A phenylalanine on the first strand of MlaB marks this binding site, where a stretch of exposed backbone runs beside a patch of helices. The target is the Shewanella version of the protein, an anti-anti-sigma factor of the ABC-type phospholipid uptake system. The binder is a nanobody, modelled with its CDR3 loop along that strand and several framework residues against the helical patch.

The target sequence is: MVEFVQQGNICHLKGRLSQDQVIALWPQRQSLLSQDTQILSLSELEYSDSAGVAFLLALVRQHATPLQLCSASAQLKKLIDLYDLQSFFSEEAN

The starting nanobody is: ELQLVESGGGLVQAGGSLTVSCAASGFPISTYSVGWSRQAPGKERELVAMIERDGSIKYADTVEGRFTISRDNAKNTLYLQMNSLKPEDTAMYYCLALRTTEGPPFVLRRYYWGQGTQVTVSG

Structure prediction before any mutation:
Amino acid sequence: MVEFVQQGNICHLKGRLSQDQVIALWPQRQSLLSQDTQILSLSELEYSDSAGVAFLLALVRQHATPLQLCSASAQLKKLIDLYDLQSFFSEEAN
Amino acid sequence: ELQLVESGGGLVQAGGSLTVSCAASGFPISTYSVGWSRQAPGKERELVAMIERDGSIKYADTVEGRFTISRDNAKNTLYLQMNSLKPEDTAMYYCLALRTTEGPPFVLRRYYWGQGTQVTVSG
Repeated sequence: MVEFVQQGNICHLKGRLSQDQVIALWPQRQSLLSQDTQILSLSELEYSDSAGVAFLLALVRQHATPLQLCSASAQLKKLIDLYDLQSFFSEEAN
Repeated sequence: ELQLVESGGGLVQAGGSLTVSCAASGFPISTYSVGWSRQAPGKERELVAMIERDGSIKYADTVEGRFTISRDNAKNTLYLQMNSLKPEDTAMYYCLALRTTEGPPFVLRRYYWGQGTQVTVSG
């Protein structure tokens, strides 16, 4: 289960983002984040797989304004490193 | 916890009609935005119809005029009436719900979906 917690310009993802969540949420991908979101915080995203990481990148690509992915967990950092995706993620929001 | 169970799928000939249902348990669906999505083999899941919390209804362009979404809050059930069915409507149909909880400065959004019911349109 994944939850979206909006706080100002920051949306916090909580829980898990794996293939099942990605498939089910795909139709809503353009409405999951408000248009004024600038930061997608991953600090409470407890689990993801490669489908989840690809979904996060798709959200960045489709967002009308620049969207920063921040604060990946230790588990997510291992996936980022495995697939050489470090350039898409930050430790802190700008 | 909201649980969603779809039913009413089956085999139907092109041009025919079918109604699928979604029984909800745990919480009243009247407090959610509710709707239907579908996924054909090898295709992306797509949104079909939604009833927003304010009662407004939206349809995908591909089904508008042929499909009707409705809900019965007393039975806690969501319906999709499908008319003038085409082979391209063949898919697994999923019930979905969105709960939005506002507790300023936060807005929480949580999505729910069922396991689906198969609709097959032949001809």

Everything said here about structures and binding comes from computational prediction, with nothing measured. Residues are numbered sequentially along each chain, without an antibody numbering scheme. Each step applies one or more mutations to the baseline, the best design so far, and is judged against it. Mutations are always in the nanobody.

What does R109Y+R110N do to the starting design? The nanobody's Arg109 pairs its backbone with that of target Phe4, rests against the same residue and hydrogen-bonds to the backbone of target Leu32. Its neighbor Arg110 lies against target Met1 and Glu3, forming a salt bridge with the glutamate. The variant ranks far lower, with no reliable binding pose. Losing the arginines' polar contacts is a plausible cause, though the two effects cannot be separated here.

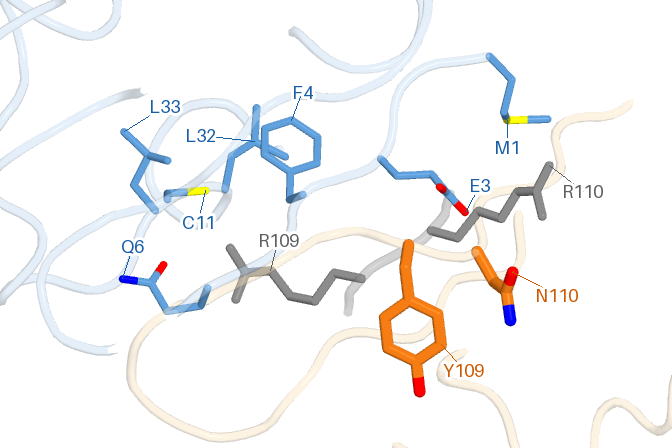
R109Y+R110N is overlaid on the earlier pose, with old side chains in gray, new ones in orange and target residues, including Glu3, Phe4 and Leu32, in blue. Each close-up shows one of several predicted models, with close polar atoms joined by dashes; the text follows the consensus of the predictions, so the two can differ.

How about L108T+R109W? Leu108 leans on the target's Glu3, while Arg109 links target Phe4 and Leu32. Predicted affinity decreases sharply, and the nanobody cannot be placed with confidence. A rigid tryptophan may be unable to copy arginine's long reach to the target backbone, but the threonine could also contribute.

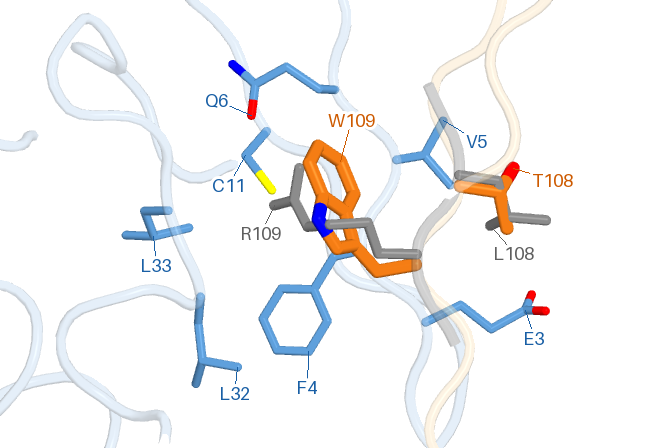
L108T+R109W is superimposed on the earlier pose near target Glu3, Phe4 and Leu32.

Where does R109N+R110E land? It replaces the arginine that reaches target Leu32 and the one that pairs with target Glu3. This variant underperforms badly in silico and yields no dependable contacts. Asparagine is much shorter than arginine, and glutamate would put a negative charge beside the target's own, so either could be responsible.

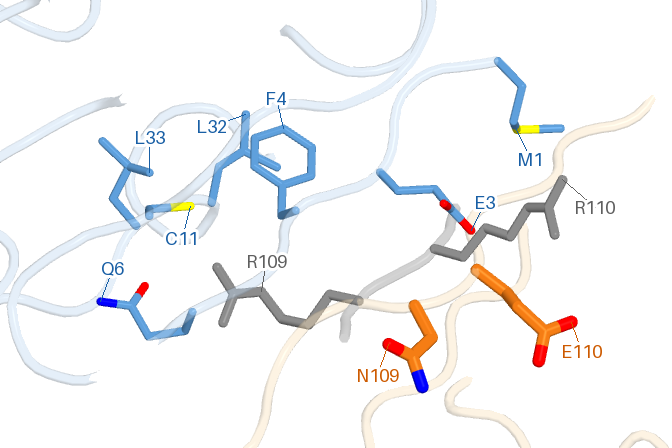
R109N+R110E is laid over the earlier pose beside target Met1, Glu3, Phe4 and Leu32.

What happens with F106L+L108V? Phe106 sits against the target's Val5 and Gln7, and Leu108 against its Glu3. The pair ranks higher and becomes the baseline. Leu106 keeps the same partners, while Val108 touches target Val5 as well as Glu3. Elsewhere, the nanobody's framework Leu47 gains contact with target Pro27 and Gln28. Valine's preference for extended backbone may suit this stretch, although neither mutation can be credited alone.

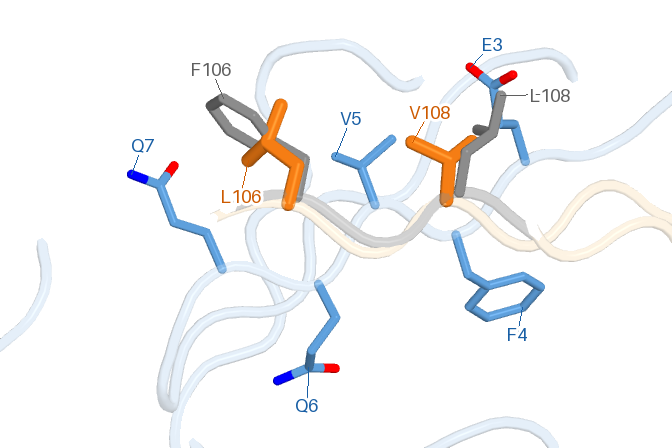
F106L+L108V is shown along the target strand from Glu3 to Gln7.

How does V107I+R110Y compare with this new baseline? Val107 makes a backbone-to-backbone hydrogen bond with target Gln6, and Arg110 supplies the salt bridge to target Glu3. The result is a large decrease in predicted affinity, without a trustworthy pose. Tyrosine has no positive charge to offer the glutamate, which is one possible reason.

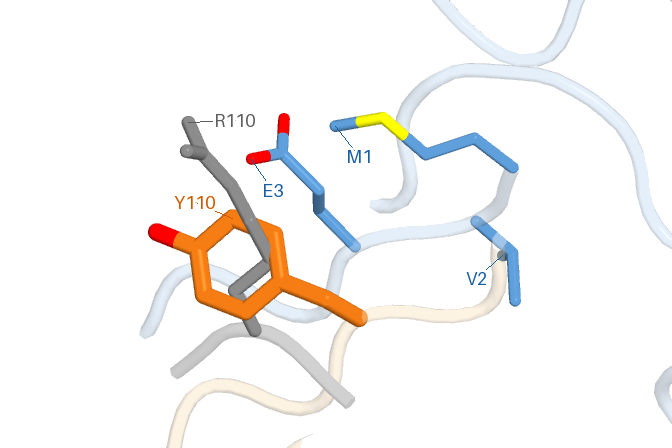
The R110Y mutation appears with target Met1, Val2 and Glu3.

And V107I on its own? The valine it replaces meets target Gln6 through the main chain. The variant ranks about level with the baseline, so valine stays. Ile107 preserves that hydrogen bond, though the nanobody's Arg109 loses its bond to the backbone of target Leu32. An extra carbon seems tolerable here, which points to R110Y as the main problem in the previous step.

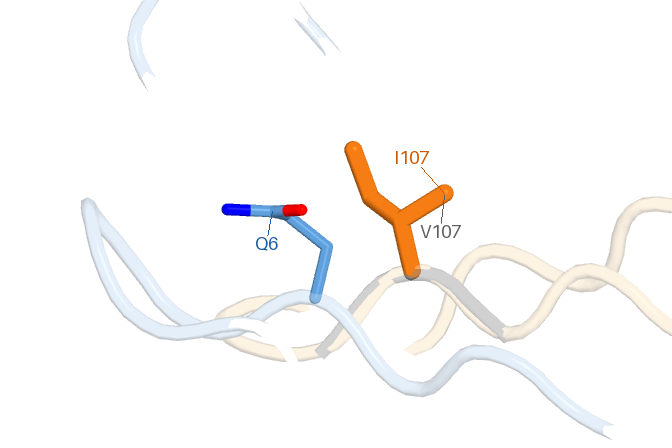
V107I is seen next to target Gln6.

What is the effect of Y111L? In the baseline, Tyr111 nestles among the target's Phe4, Leu25, Gln28 and Leu32, and its backbone hydrogen-bonds to that of target Val2. With leucine, the design ranks far lower and has no convincing placement. Leucine is hydrophobic too, but it probably cannot span the space between strand and helices as a broad, flat ring does.

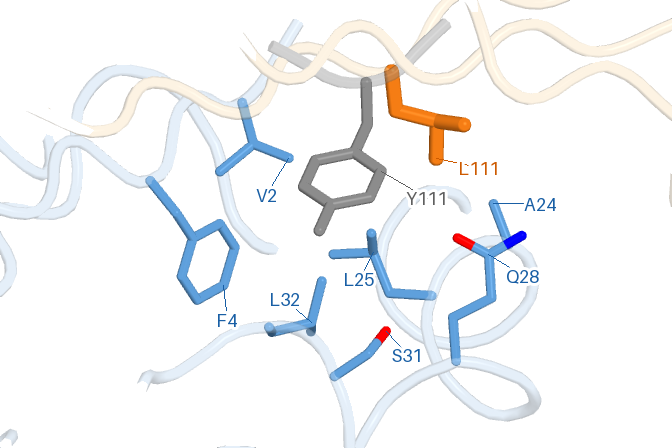
Y111L is shown among target Val2, Phe4, Leu25, Gln28 and Leu32.

How does V107Q+R109Y fare? Val107 and Arg109 pair with the backbone at target Gln6 and Phe4, respectively, and the arginine now also bonds to the backbones of target Ser31 and Leu32. The combination underperforms by a wide margin in silico, leaving its contacts unresolved. Both variants carrying Tyr109 have now fallen far behind, which casts suspicion on it, but each includes a second mutation.

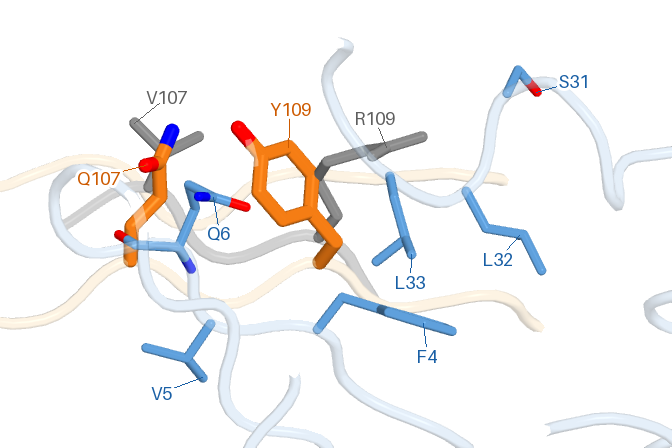
V107Q+R109Y is overlaid on the earlier pose with target Phe4, Gln6, Ser31 and Leu32.

What follows from R110I alone? Arg110 combines contact along the target's Met1 and Glu3 with a charge pairing to the latter. Predicted affinity decreases steeply, and no reliable complex emerges. This time the loss belongs to a single position. Isoleucine offers a nonpolar surface, so the missing ingredient is probably arginine's charge, its length or both.

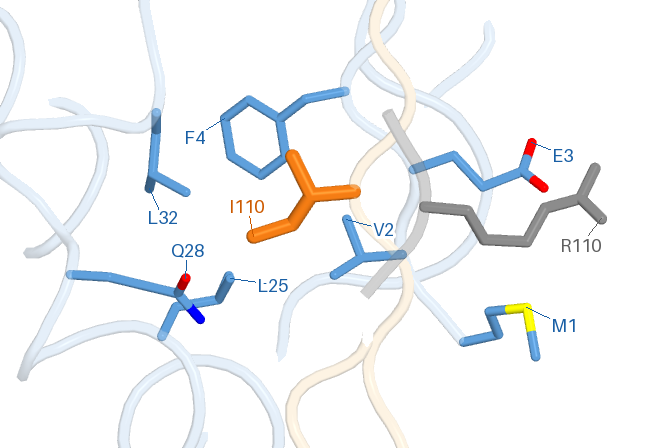
R110I is drawn with nearby target residues, including Met1, Val2 and Glu3.

What about R110I+Y111F? Arg110 faces target Glu3, and Tyr111 occupies the patch around target Phe4 and Leu25. This design also ranks far below the baseline, with an uncertain pose. Since R110I produces a large drop by itself, the result says little about the phenylalanine.

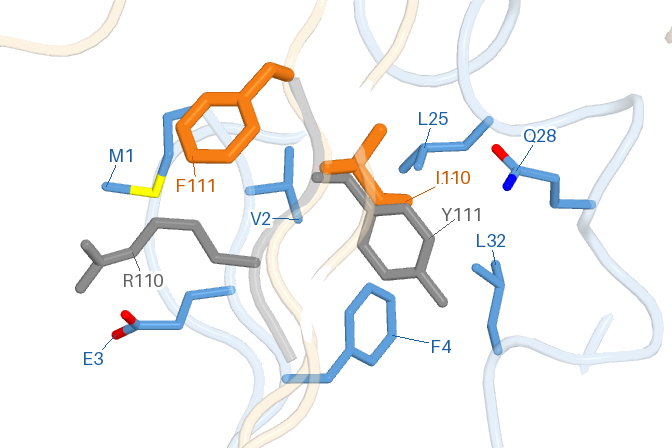
R110I+Y111F is set on the earlier pose near target Glu3, Phe4, Leu25 and Leu32.

Where does V107H rank? Val107's contact with the target is its backbone hydrogen bond to Gln6. The histidine variant ranks much lower and cannot be positioned reliably. The contacts do not explain this, since histidine has the same backbone groups. One possibility is that valine and isoleucine, both branched close to the main chain, help hold the loop in an extended shape.

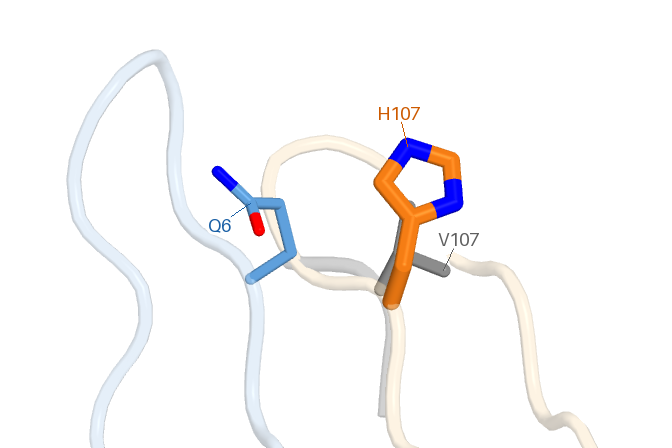
V107H is pictured beside target Gln6.

What comes of R110V+Y111I? The outgoing arginine touches target Met1 and Glu3, and the tyrosine touches target Phe4, Leu25, Gln28 and Leu32. In silico, the pair underperforms severely, with no credible binding geometry. That agrees with the single mutations at these positions, where shorter aliphatic side chains appear to be poor substitutes for a charge or a ring.

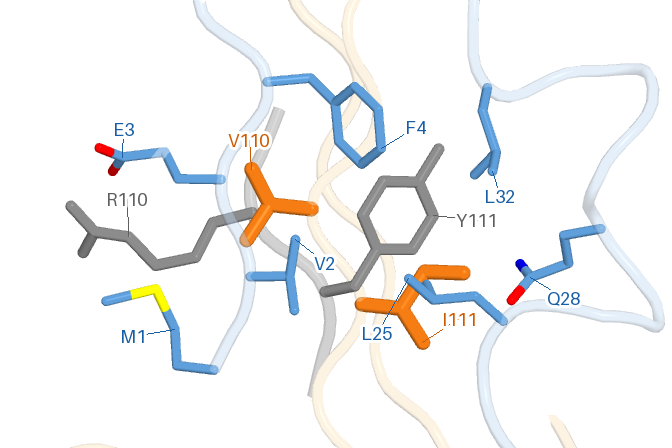
R110V+Y111I is superimposed on the earlier pose with target Met1, Glu3, Phe4 and Leu25.

How does the design respond to R109L? Besides pairing with target Phe4, Arg109 hydrogen-bonds to the main chain at target Ser31 and Leu32. A large decrease in predicted affinity follows, and the pose is too uncertain to read. Leucine's side chain cannot donate hydrogen bonds, so the arginine's value likely lies in reaching the target backbone with a polar tip. The earlier tyrosine, tryptophan and asparagine variants are consistent with that reading.

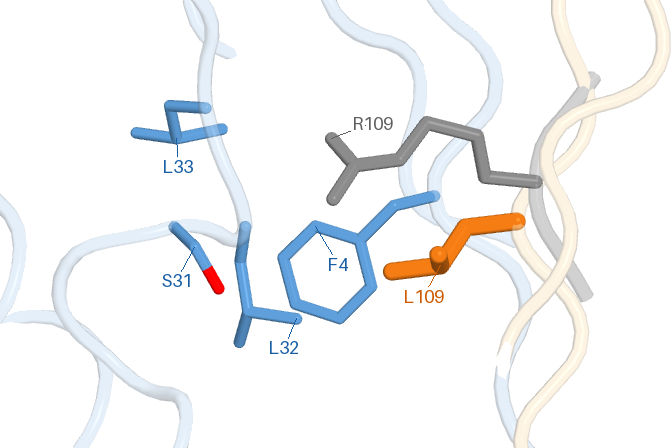
R109L is shown with target Phe4, Ser31, Leu32 and Leu33.

What does V108K do? Val108 lies across the target's Glu3 and Val5. The lysine variant outperforms the baseline in silico and takes its place. Lys108 touches the same residues, so the contacts alone do not account for the gain. Its long hydrocarbon stem may cover target Val5 while its charge complements the nearby glutamate, although no salt bridge is seen.

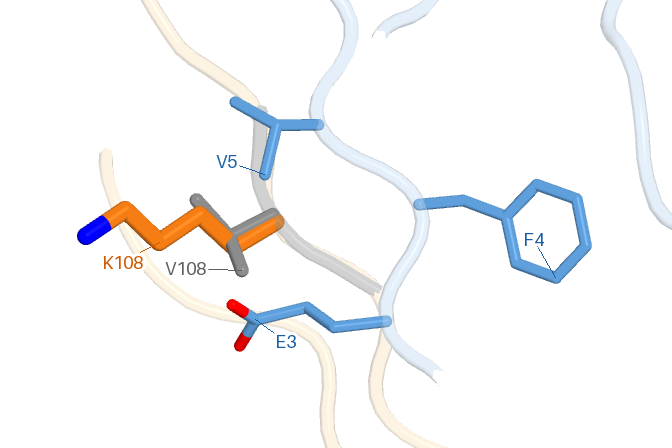
V108K appears alongside target Glu3, Phe4 and Val5.

How does Y111T+Y112M turn out? Tyr111 sits in the patch around target Phe4 and Leu32, while Tyr112 rests on target Met1. The variant ranks far lower, and its position on the target is unresolved. Threonine probably leaves much of the ring's space empty at position 111. Any separate effect of the methionine remains unknown.

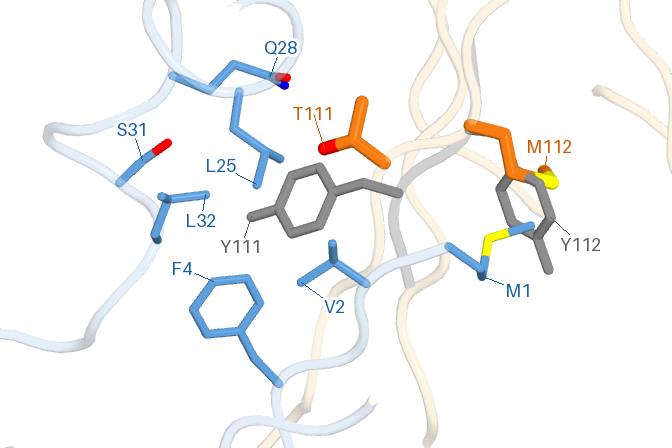
Y111T+Y112M is laid over the earlier pose near target Met1, Phe4, Leu25 and Leu32.

What changes with P105G+L106Y? Pro105 only grazes the target's Gln6, Gln7 and Gly8, and Leu106 by now leans on just Gln7 of the target. Predicted affinity increases, and both mutations enter the baseline. Gly105 stays at the fringe, while Tyr106 contacts target Val5 as well as Gln7. The ring may cover the strand better, or glycine may let the loop settle more easily, and this step cannot distinguish the two.

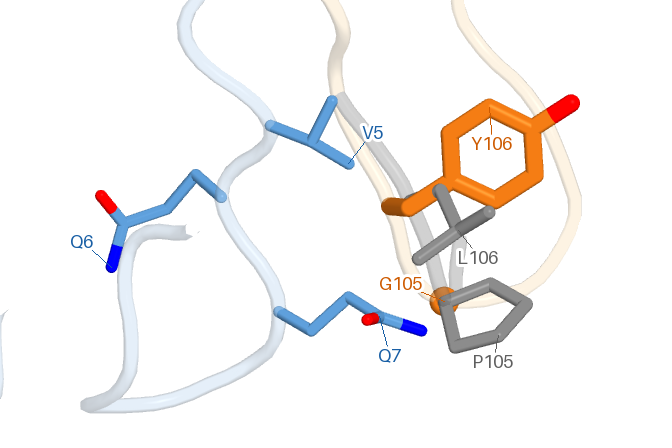
P105G+L106Y is seen with target Val5, Gln6 and Gln7.

Where does G105S+Y111F leave the design? Gly105 brushes the target from Gln6 to Gly8, and Tyr111 bonds to the backbone of target Val2 while touching target Phe4, Leu25, Gln28 and Leu32. The variant ranks lower, though the drop is milder than with the other replacements of Tyr111. Both new residues keep their predecessors' contacts, leaving no visible cause. The lost hydroxyl could matter, as could the loss of glycine's flexibility.

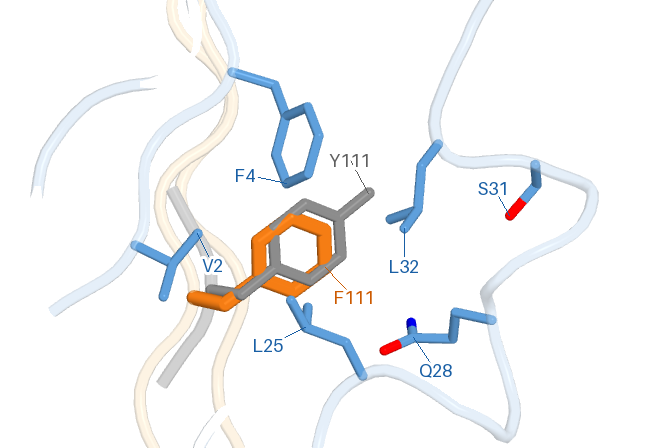
The Y111F mutation is drawn among target Val2, Phe4, Leu25, Gln28 and Leu32.

And what of L96I+Y111N? Leu96 makes only glancing contact with target Gln28, whereas Tyr111 presses against that residue and the hydrophobic side chains nearby. Predicted affinity decreases greatly, with no dependable pose, and the baseline stands. A small, polar asparagine seems ill suited to this largely nonpolar patch, though the part played by Ile96 is not isolated.

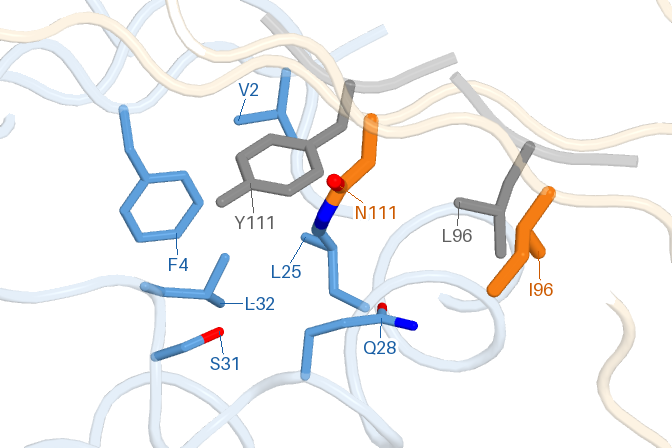
L96I+Y111N is overlaid on the earlier pose with target Phe4, Leu25, Gln28 and Leu32.

The best design overall is the one produced by P105G+L106Y, which differs from the starting nanobody by P105G+F106Y+L108K. It ranks far higher than the start, and its interface is predicted with moderate confidence.

Its sequence is: ELQLVESGGGLVQAGGSLTVSCAASGFPISTYSVGWSRQAPGKERELVAMIERDGSIKYADTVEGRFTISRDNAKNTLYLQMNSLKPEDTAMYYCLALRTTEGPGYVKRRYYWGQGTQVTVSG

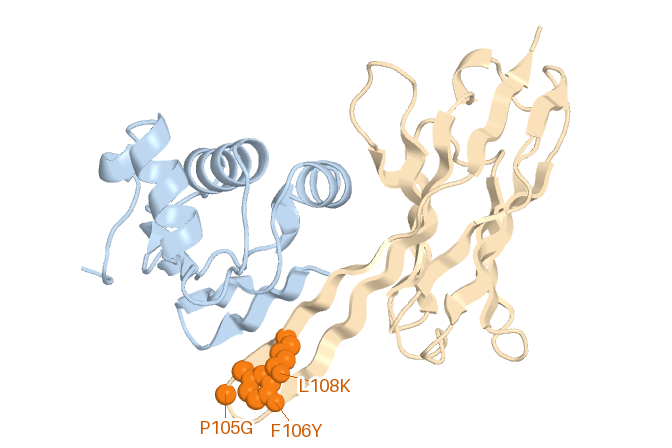
The whole final complex has the target in pale blue and the nanobody in pale orange, with side chains that differ from the start as orange spheres.

Against this target, the predictions favor a CDR3 that runs along the first strand and pairs with its backbone, joining nanobody Val107, Arg109 and Tyr111 to target Gln6, Phe4 and Val2, respectively. Three consecutive nanobody side chains appear to carry much of the interface. Position 109 prefers arginine, which reaches the target backbone around Ser31. Position 110 also prefers arginine, with its salt bridge to target Glu3. Position 111 does best with tyrosine, its ring set among target Phe4, Leu25, Gln28 and Leu32. The framework residues Glu44, Arg45 and Trp113 add contacts between target Gln21 and Pro27, but their preferences are untested.

There is more freedom just before that trio. Valine and isoleucine serve about equally at 107, lysine ranks above valine at 108, and glycine at 105 with tyrosine at 106 is favored as a pair. What the predictions disfavor is histidine at 107, giving up either arginine at 109 or 110, and trading the aromatic ring at 111 for a smaller aliphatic or polar side chain.